Mutations in a nanobody designed against ribosomal protein L15

The target is 50S ribosomal protein L15 from an Acidobacteriota bacterium: MPLHRRLPKRGFNNKFRIEYTEVNLDQLDKLSASEIGLKELVDSGLIHSEAERVKVLARGRLSTAKTIQAQAFSQSAVRKIEESGGKAIIVGKE

The starting nanobody and first reference, numbered sequentially like the target: QVQLQESGGGLVQAGGSLRLSCAAAGRTDSIAYMGWFRQAPGKEREFVGTMYLRNGDTYYADSVKGRFIISRDNAKNTVYLQMNSLKPEDTAVYYCAAFVFDDDTGFLVPYWGQGTQVTVSS

Here is the predicted structure of the unmutated complex.
């Protein structure tokens, strides 16, 4: 290694530390609330804290209209939420 | 491949108003949401509000509800942020974001503008 034997350490601002907690529609369907944000997700035990980043996946379906706030959604999840009369709302934590 | 161009930033006195614009270019038909974020010096980027482009529904951070209004001009692929009753704490660089479904991951991927400075003086 003539120029650089190895990097001394990893940087603290690196994107490989970005993780999402996955939540599926079948899990959300069990909640009675029609407005679901980070507080409701914590209260239900689906996430541990409001500091978590949440992505919503499309397994299952919603039987009622729900307004769901998350940092990421699959395309299928957005479609299913709308088909049940609900709304998918992007809220950022970056 | 989306490019965003913000405009309309500047200096304004407290209590005043500004209107920011964000013009989208490129593959604009794939944009699902557009929104606004802001970053004050020494702070993390903060969510301001988003619009779902299919139906126009908007959502706002609590700190700006009732003062800021997102609107759009579909013919120009442009979203606006009308900022009313501005306060010194609204001083920040304002970024436009476009959220596009990524075919590889199946999730929304943000594209960012370069930012426009808003400074609110007392």
């Amino acid at each position: 290694m003539p120029l650089h034997r190895r990097l001394p350490k990893r940087g603290f601002n690196n994107k490989f530390r970005i993780e999402y907690t996955e939540v599926n529609l079948d899990q959300l369907d069990k909640l009675s609330a029609s407005e679901i944000g980070l507080k409701e997700l914590v209260d239900s035990g689906l996430i541990h804290s409001e500091a978590e980043r949440v992505k919503v996946l499309a397994r299952g379906r919603l039987s009622t209209a729900k307004t769901i706030q998350a940092q990421a959604f699959s395309q299928s999840a957005v479609r299913k939420i709308e088909e049940s009369g609900g709304k998918a709302i992007i809220v950022g934590k970056e | 491949q989306v490019q965003l161009q913000e405009s309309g930033g500047g200096l304004v006195q407290a209590g005043g108003s500004l209107r920011l614009s964000c013009a989208a270019a490129g593959r604009t038909d794939s944009i699902a949401y557009m929104g606004w974020f802001r970053q004050a010096p020494g702070k993390e980027r903060e969510f301001v509000g988003t619009m779902y482009l299919r139906n126009g529904d908007t959502y706002y951070a609590d700190s700006v509800k009732g003062r800021f209004i997102i609107s759009r001009d579909n013919a120009k692929n442009t979203v606006y942020l009308q900022m009313n009753s501005l306060k010194p704490e609204d001083t920040a660089v304002y970024y436009c974001a476009a959220f596009v479904f990524d075919d590889d991951t199946g999730f929304l991927v943000p594209y960012w503008g370069q930012g426009t400075q808003v400074t609110v003086s007392s």

All structures and changes in binding described here are computational predictions, not experimental observations.

1. Problem: What does T50L do in the nanobody's CDR2? Solution: Predicted affinity decreases. Thr50 packs against target Ile90 and hydrogen-bonds to its backbone, whereas the leucine variant has no reliable binding pose. Leucine is larger and lacks a hydroxyl, so it probably suits this polar stretch of backbone poorly. Thr50 stays.

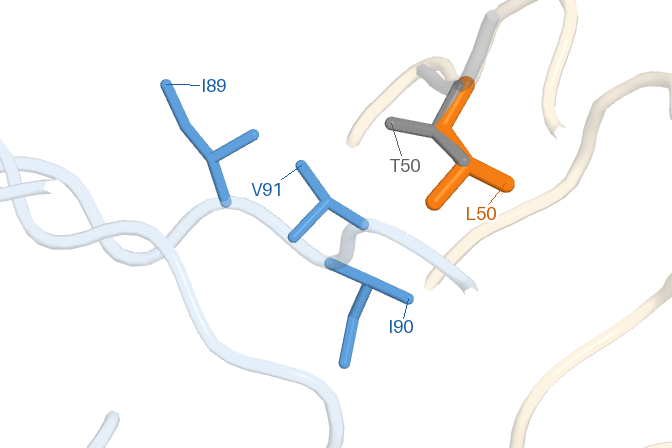
T50L laid onto the reference pose near target Ile89, Ile90 and Val91, with the old side chain gray, the new one orange and target residues blue. Only one of the repeated predictions is pictured each time, with dashes for its possible hydrogen bonds; the text counts only contacts that most of the models share.

2. Problem: How does V100T, in CDR3, compare with the reference? Solution: It is predicted to be harmless, with no clear gain. Neither valine nor the similarly shaped threonine holds a steady contact with the target, which may be why the added hydroxyl matters little. The reference is unchanged.

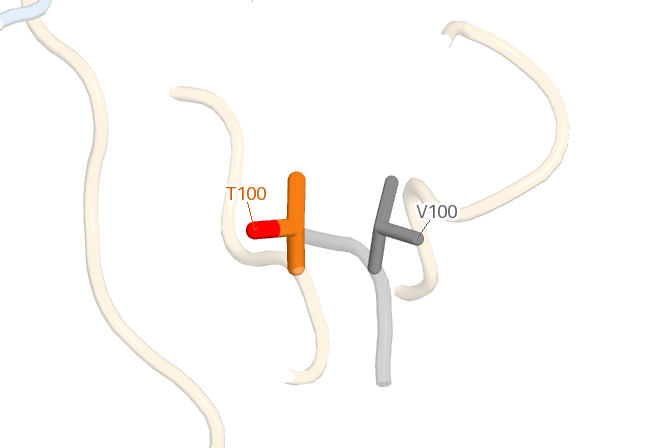
V100T, with no target residue close enough to be drawn.

3. Problem: What follows from shortening a CDR3 side chain with V109A? Solution: Predicted affinity stays about level. Val109 has no lasting contact with the target for alanine to lose, and alanine forms none of its own. Valine is kept.

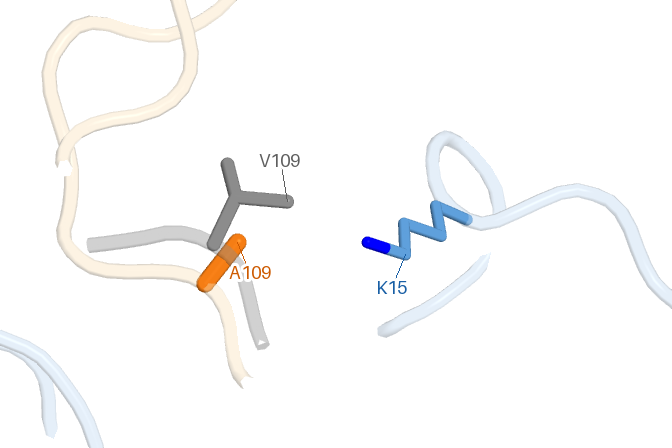
V109A, with target Lys15.

4. Problem: How does Y33V/F107Q, spanning CDR1 and CDR3, fare? Solution: The pair is disfavored by the calculation. In the reference, Tyr33 hydrogen-bonds to the backbone of target Ala88 and packs on Ala88 and Ile90, while Phe107 lies against target Lys55, Leu57, Phe73 and Ser74. The variant cannot be placed with confidence. Valine lacks tyrosine's reach and hydroxyl, and glutamine puts a polar group on a partly hydrophobic patch. Either could be responsible, and neither is kept.

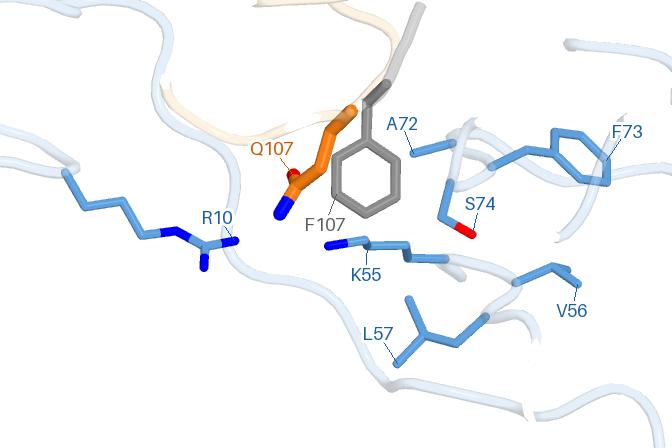
F107Q, with target residues including Lys55, Leu57, Phe73 and Ser74.

5. Problem: What happens with R54H in CDR2? Solution: The predicted effect is negative. Arg54 forms a salt bridge with Glu82, on a target helix, and with histidine no dependable pose emerges. Being shorter and mostly uncharged at neutral pH, histidine is probably a poor partner for that carboxylate. Arg54 remains.

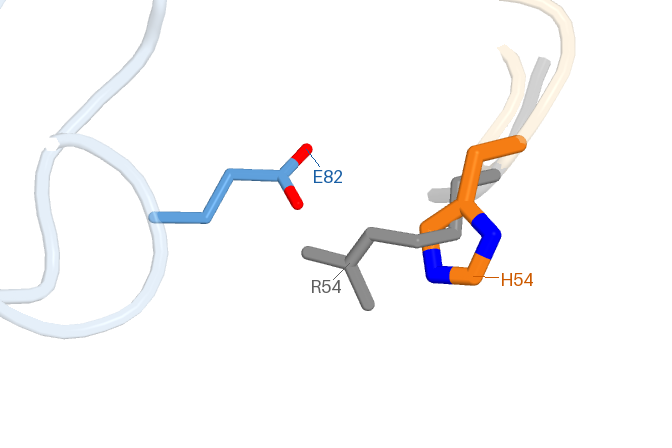
R54H, with target Glu82.

6. Problem: Does adding a hydroxyl through F107Y change anything? Solution: The calculation shows no real preference. Tyr107 still packs on target Lys55 and Ser74 but gives up the contacts phenylalanine makes with Leu57 and Phe73. The contacts do not explain why this loss costs so little. The reference keeps Phe107.

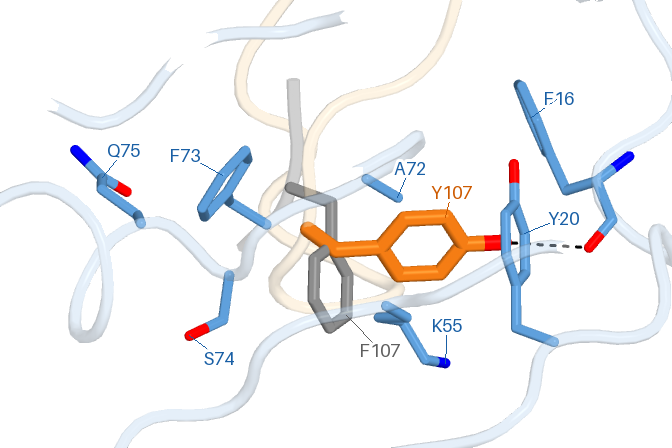
F107Y, with target residues including Lys55, Phe73 and Ser74.

7. Problem: What is the effect of Y59Q in CDR2? Solution: It is predicted to be harmful. Tyr59 both hydrogen-bonds to target Gln69 and packs against Gln69, Ile89 and Val91, while the variant's pose is uncertain. Glutamine can form hydrogen bonds too, but it likely cannot replace the ring's reach and broad nonpolar face. Tyrosine is retained.

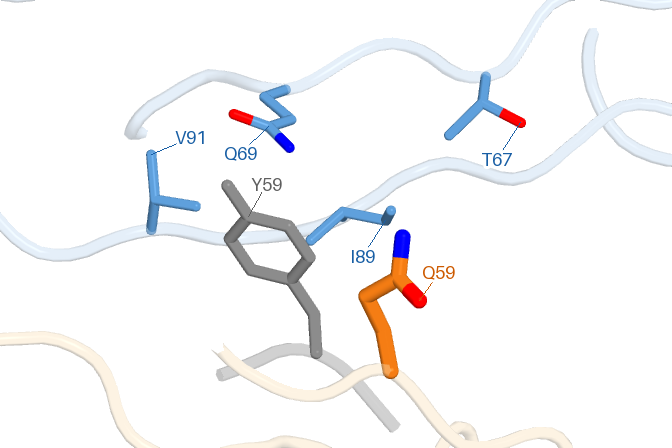
Y59Q, with target Thr67, Gln69, Ile89 and Val91.

8. Problem: How does the CDR3 mutation F107M fare? Solution: Predicted affinity increases. Met107 preserves the packing on target Lys55, Leu57, Phe73 and Ser74 and also reaches Ala72. A flexible hydrophobic chain may follow this surface more closely than a rigid ring does. This variant becomes the reference.

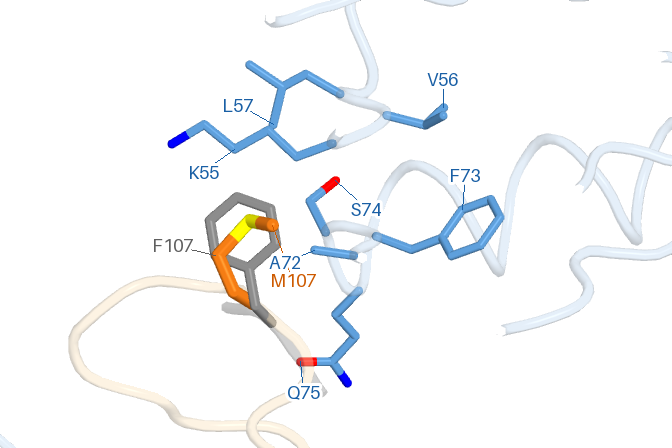
F107M, with target residues including Lys55, Leu57, Ala72, Phe73 and Ser74.

9. Problem: What does a larger ring do in Y111W, at the end of CDR3? Solution: The predicted effect is neutral. Neither tyrosine nor tryptophan touches the target consistently here, so the extra surface apparently goes unused. The mutation is not carried forward.

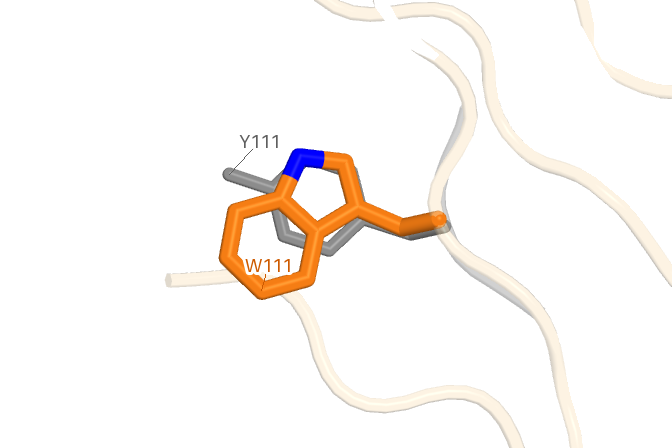
Y111W, with no target residue near enough to show.

10. Problem: What comes of Y52R/V100T, in CDR2 and CDR3? Solution: The pair is strongly favored by the calculation. Tyr52 packs on target Glu82 and hydrogen-bonds to it; Arg52 forms a salt bridge instead, placing another positive charge there alongside Arg54. Thr100 still has no steady contact. In the framework, Phe37 gains packing on target Val91, and Trp112 on target Lys93. Since V100T alone made little difference in variant 2, the arginine probably accounts for the gain. Both mutations enter the reference.

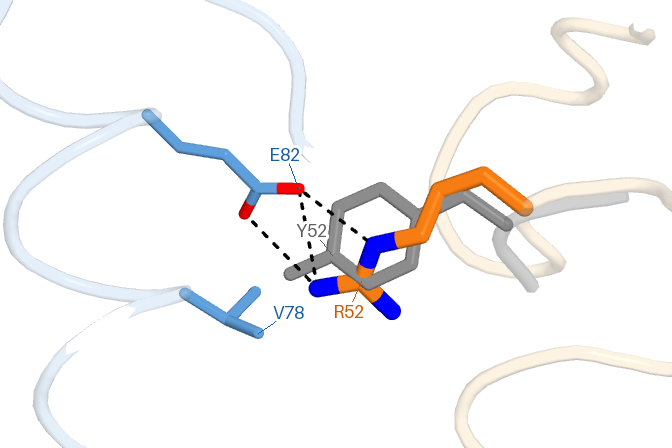
Y52R, with target Val78 and Glu82.

11. Problem: How does V109A behave in this new background? Solution: Again, predicted affinity hardly moves. Position 109 makes no stable contact with either side chain. Elsewhere, Tyr33 picks up packing on target Ala88 and Phe101 on target Val78, without an evident benefit. Val109 stays.

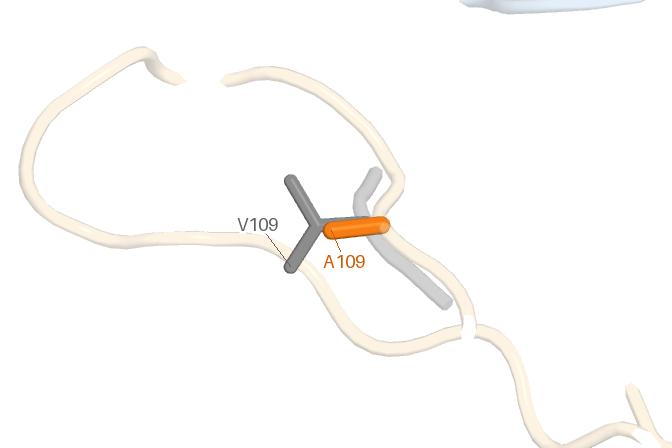
V109A, with no target residue within drawing range.

12. Problem: What is the result of R52E/F99Y, in CDR2 and CDR3? Solution: Predicted affinity decreases sharply. Glu52 replaces the salt bridge with a negative charge close to target Glu82, while Tyr99 packs on target Ile90 as phenylalanine does. The pose shifts: Thr50 regains its hydrogen bond to the Ile90 backbone, but Phe37 and Trp112 lose their contacts with target Val91 and Lys93. Charge repulsion is the likeliest cause, although a contribution from F99Y cannot be excluded. Both are dropped.

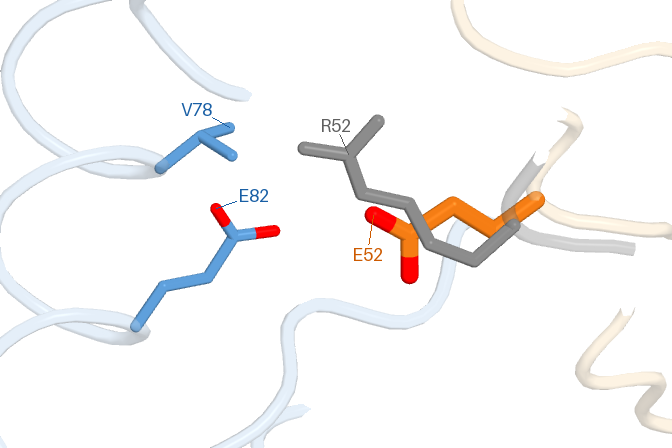
R52E, with target Val78 and Glu82.

13. Problem: How does Y33V/M107W compare with the reference? Solution: The calculation strongly disfavors it. No trustworthy pose is found to replace the one in which Tyr33 bonds to the backbone of target Ala88 and Met107 covers the patch around target Leu57 and Phe73. Tryptophan may be too bulky, or the loss of tyrosine may be enough. Y33V also appears in variant 4, which casts suspicion on it, but it is never tested alone. The reference stands.

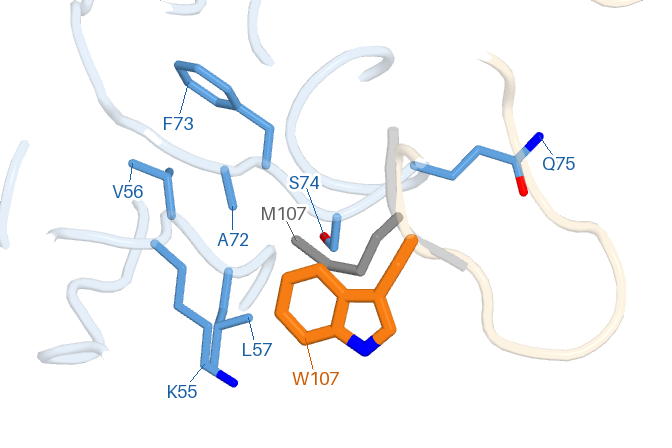
M107W, with target residues including Lys55, Leu57, Ala72 and Phe73.

14. Problem: What does F101L do in CDR3? Solution: It is predicted to be helpful. Leu101 packs on target Gln75, just as Phe101 does, and the differences lie elsewhere. Nanobody Leu108 now packs on Gln75 too, Tyr33 packs on target Ala88, and Thr50 hydrogen-bonds to the backbone of target Ile90. The smaller side chain may let the loop settle better against the helix carrying Gln75. This variant is the new reference.

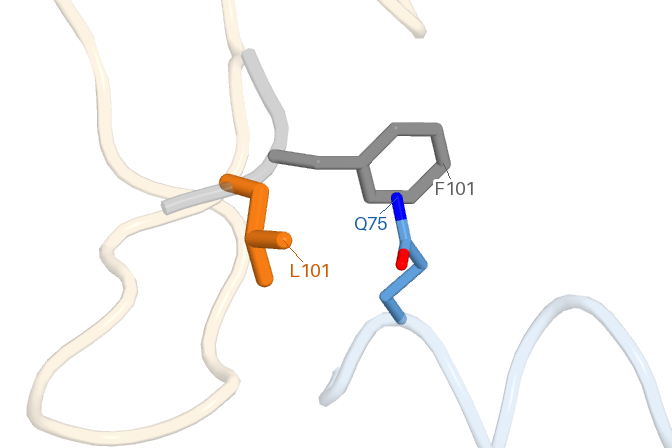
F101L, with target Gln75.

15. Problem: What happens when CDR3 receives L108V/P110H? Solution: The predicted effect is strongly negative. In the reference, Leu108 packs on target Gln75 and shares a backbone-to-backbone hydrogen bond with target Phe73, while Pro110 only grazes target Glu94. The variant has no well-defined pose. A shorter, beta-branched valine and the removal of a rigid proline could each disturb the loop, and their effects cannot be separated. Neither is adopted.

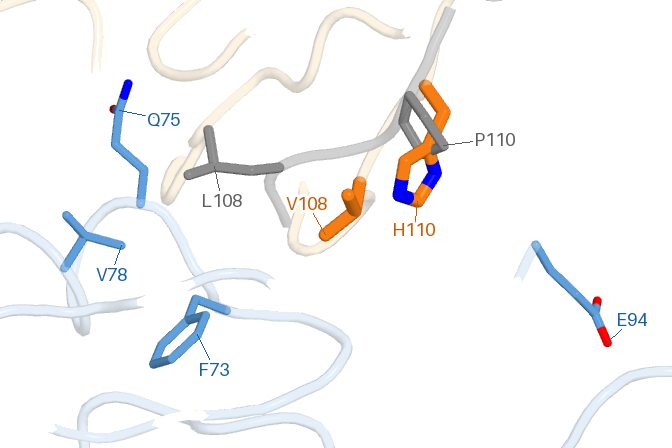
L108V/P110H laid onto the reference pose, with target Phe73, Gln75, Val78 and Glu94.

16. Problem: How does F99P, near the start of CDR3, fare? Solution: Predicted affinity falls steeply. Phe99 rests against target Ile90, whereas the proline variant cannot be positioned reliably. Proline removes the aromatic surface and constrains the backbone, and both may matter. Phe99 is kept.

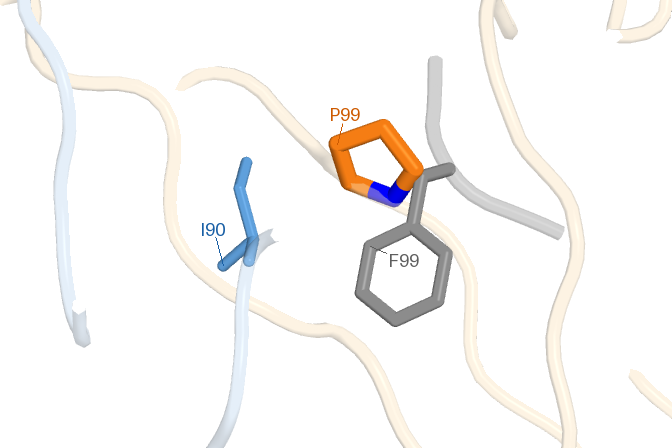
F99P, with target Ile90.

17. Problem: What follows from restoring both starting residues with L101F/M107F? Solution: The pair is predicted to be very harmful. Phe101 touches target Val78 as well as Gln75, Phe107 loses methionine's contact with target Ala72, and nanobody Leu108 trades packing on target Gln75 for Ile90. The outcome agrees with variants 8 and 14, where each ring was replaced separately, and shows that an added contact need not mean a better design. Leu101 and Met107 remain.

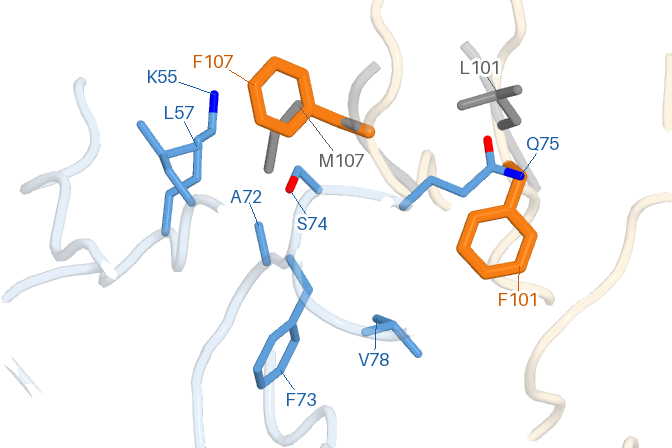
L101F/M107F, with target residues including Leu57, Ala72, Phe73, Gln75 and Val78.

18. Problem: What is the effect of F99Q in CDR3? Solution: It is heavily disfavored by the calculation. The pose with Phe99 packed on target Ile90 gives way to an uncertain one. Glutamine does not constrain the backbone as proline does, so the two results together suggest that losing the large hydrophobic ring is the shared cause. The reference is unchanged.

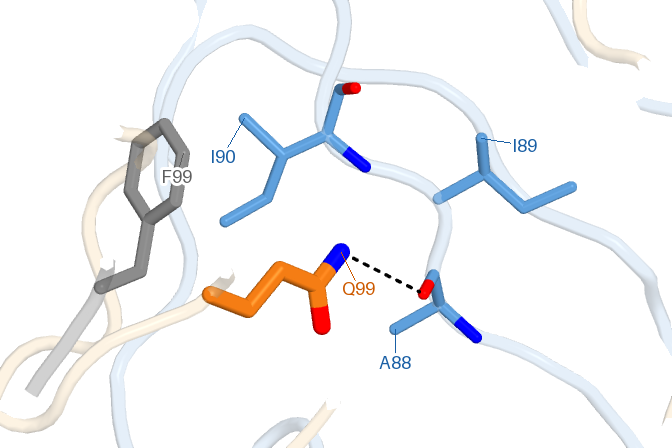
F99Q, with target Ala88, Ile89 and Ile90.

The best design overall is variant 14, which carries Y52R/V100T/F101L/F107M, has a confidently modelled interface and is predicted to bind far better than the start: QVQLQESGGGLVQAGGSLRLSCAAAGRTDSIAYMGWFRQAPGKEREFVGTMRLRNGDTYYADSVKGRFIISRDNAKNTVYLQMNSLKPEDTAVYYCAAFTLDDDTGMLVPYWGQGTQVTVSS

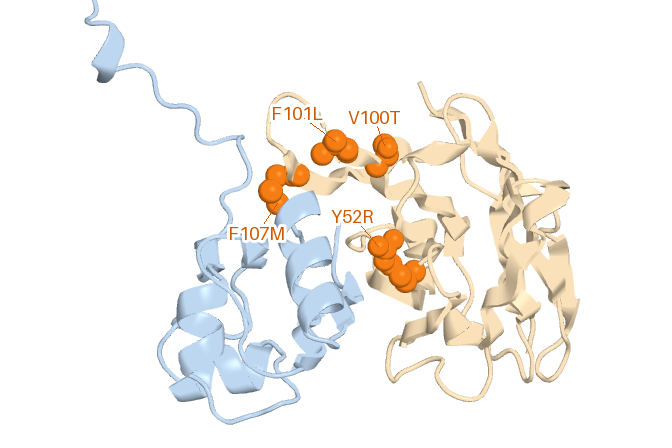
The final complex, with the target pale blue, the nanobody pale orange and the side chains that differ from the start as orange spheres.

What does this target want from a binder? The predictions favor long, positively charged side chains at nanobody positions 52 and 54, both paired with target Glu82. Along the target strand from Lys87 to Ile90, they favor hydrogen bonding combined with hydrophobic packing: Thr50 bonds to the Ile90 backbone, Phe99 covers its side chain, and Tyr59 packs on Ile89 and Val91 while bonding to Gln69. Tyr33 bonds to the Ala88 backbone, though its individual importance is less certain. The final model also has salt bridges from nanobody Asp57 and Glu44 to target Lys87 and Lys93, and framework packing by Phe37, Phe47 and Trp112, none of them tested by mutation.

Around target Leu57 and Ala72 to Gln75, the predictions favor medium-sized, nonaromatic hydrophobic side chains, with leucine at 101 and methionine at 107. Nanobody Gly106 and Leu108 hold this loop through backbone hydrogen bonds to target Gln75 and Phe73. The substitutions tried at 100, 109 and 111 appear to matter little. The predictions argue against negative charge or a shorter side chain facing Glu82, leucine at 50, loss of the rings at 59 or 99, and a return to phenylalanine at 101 and 107.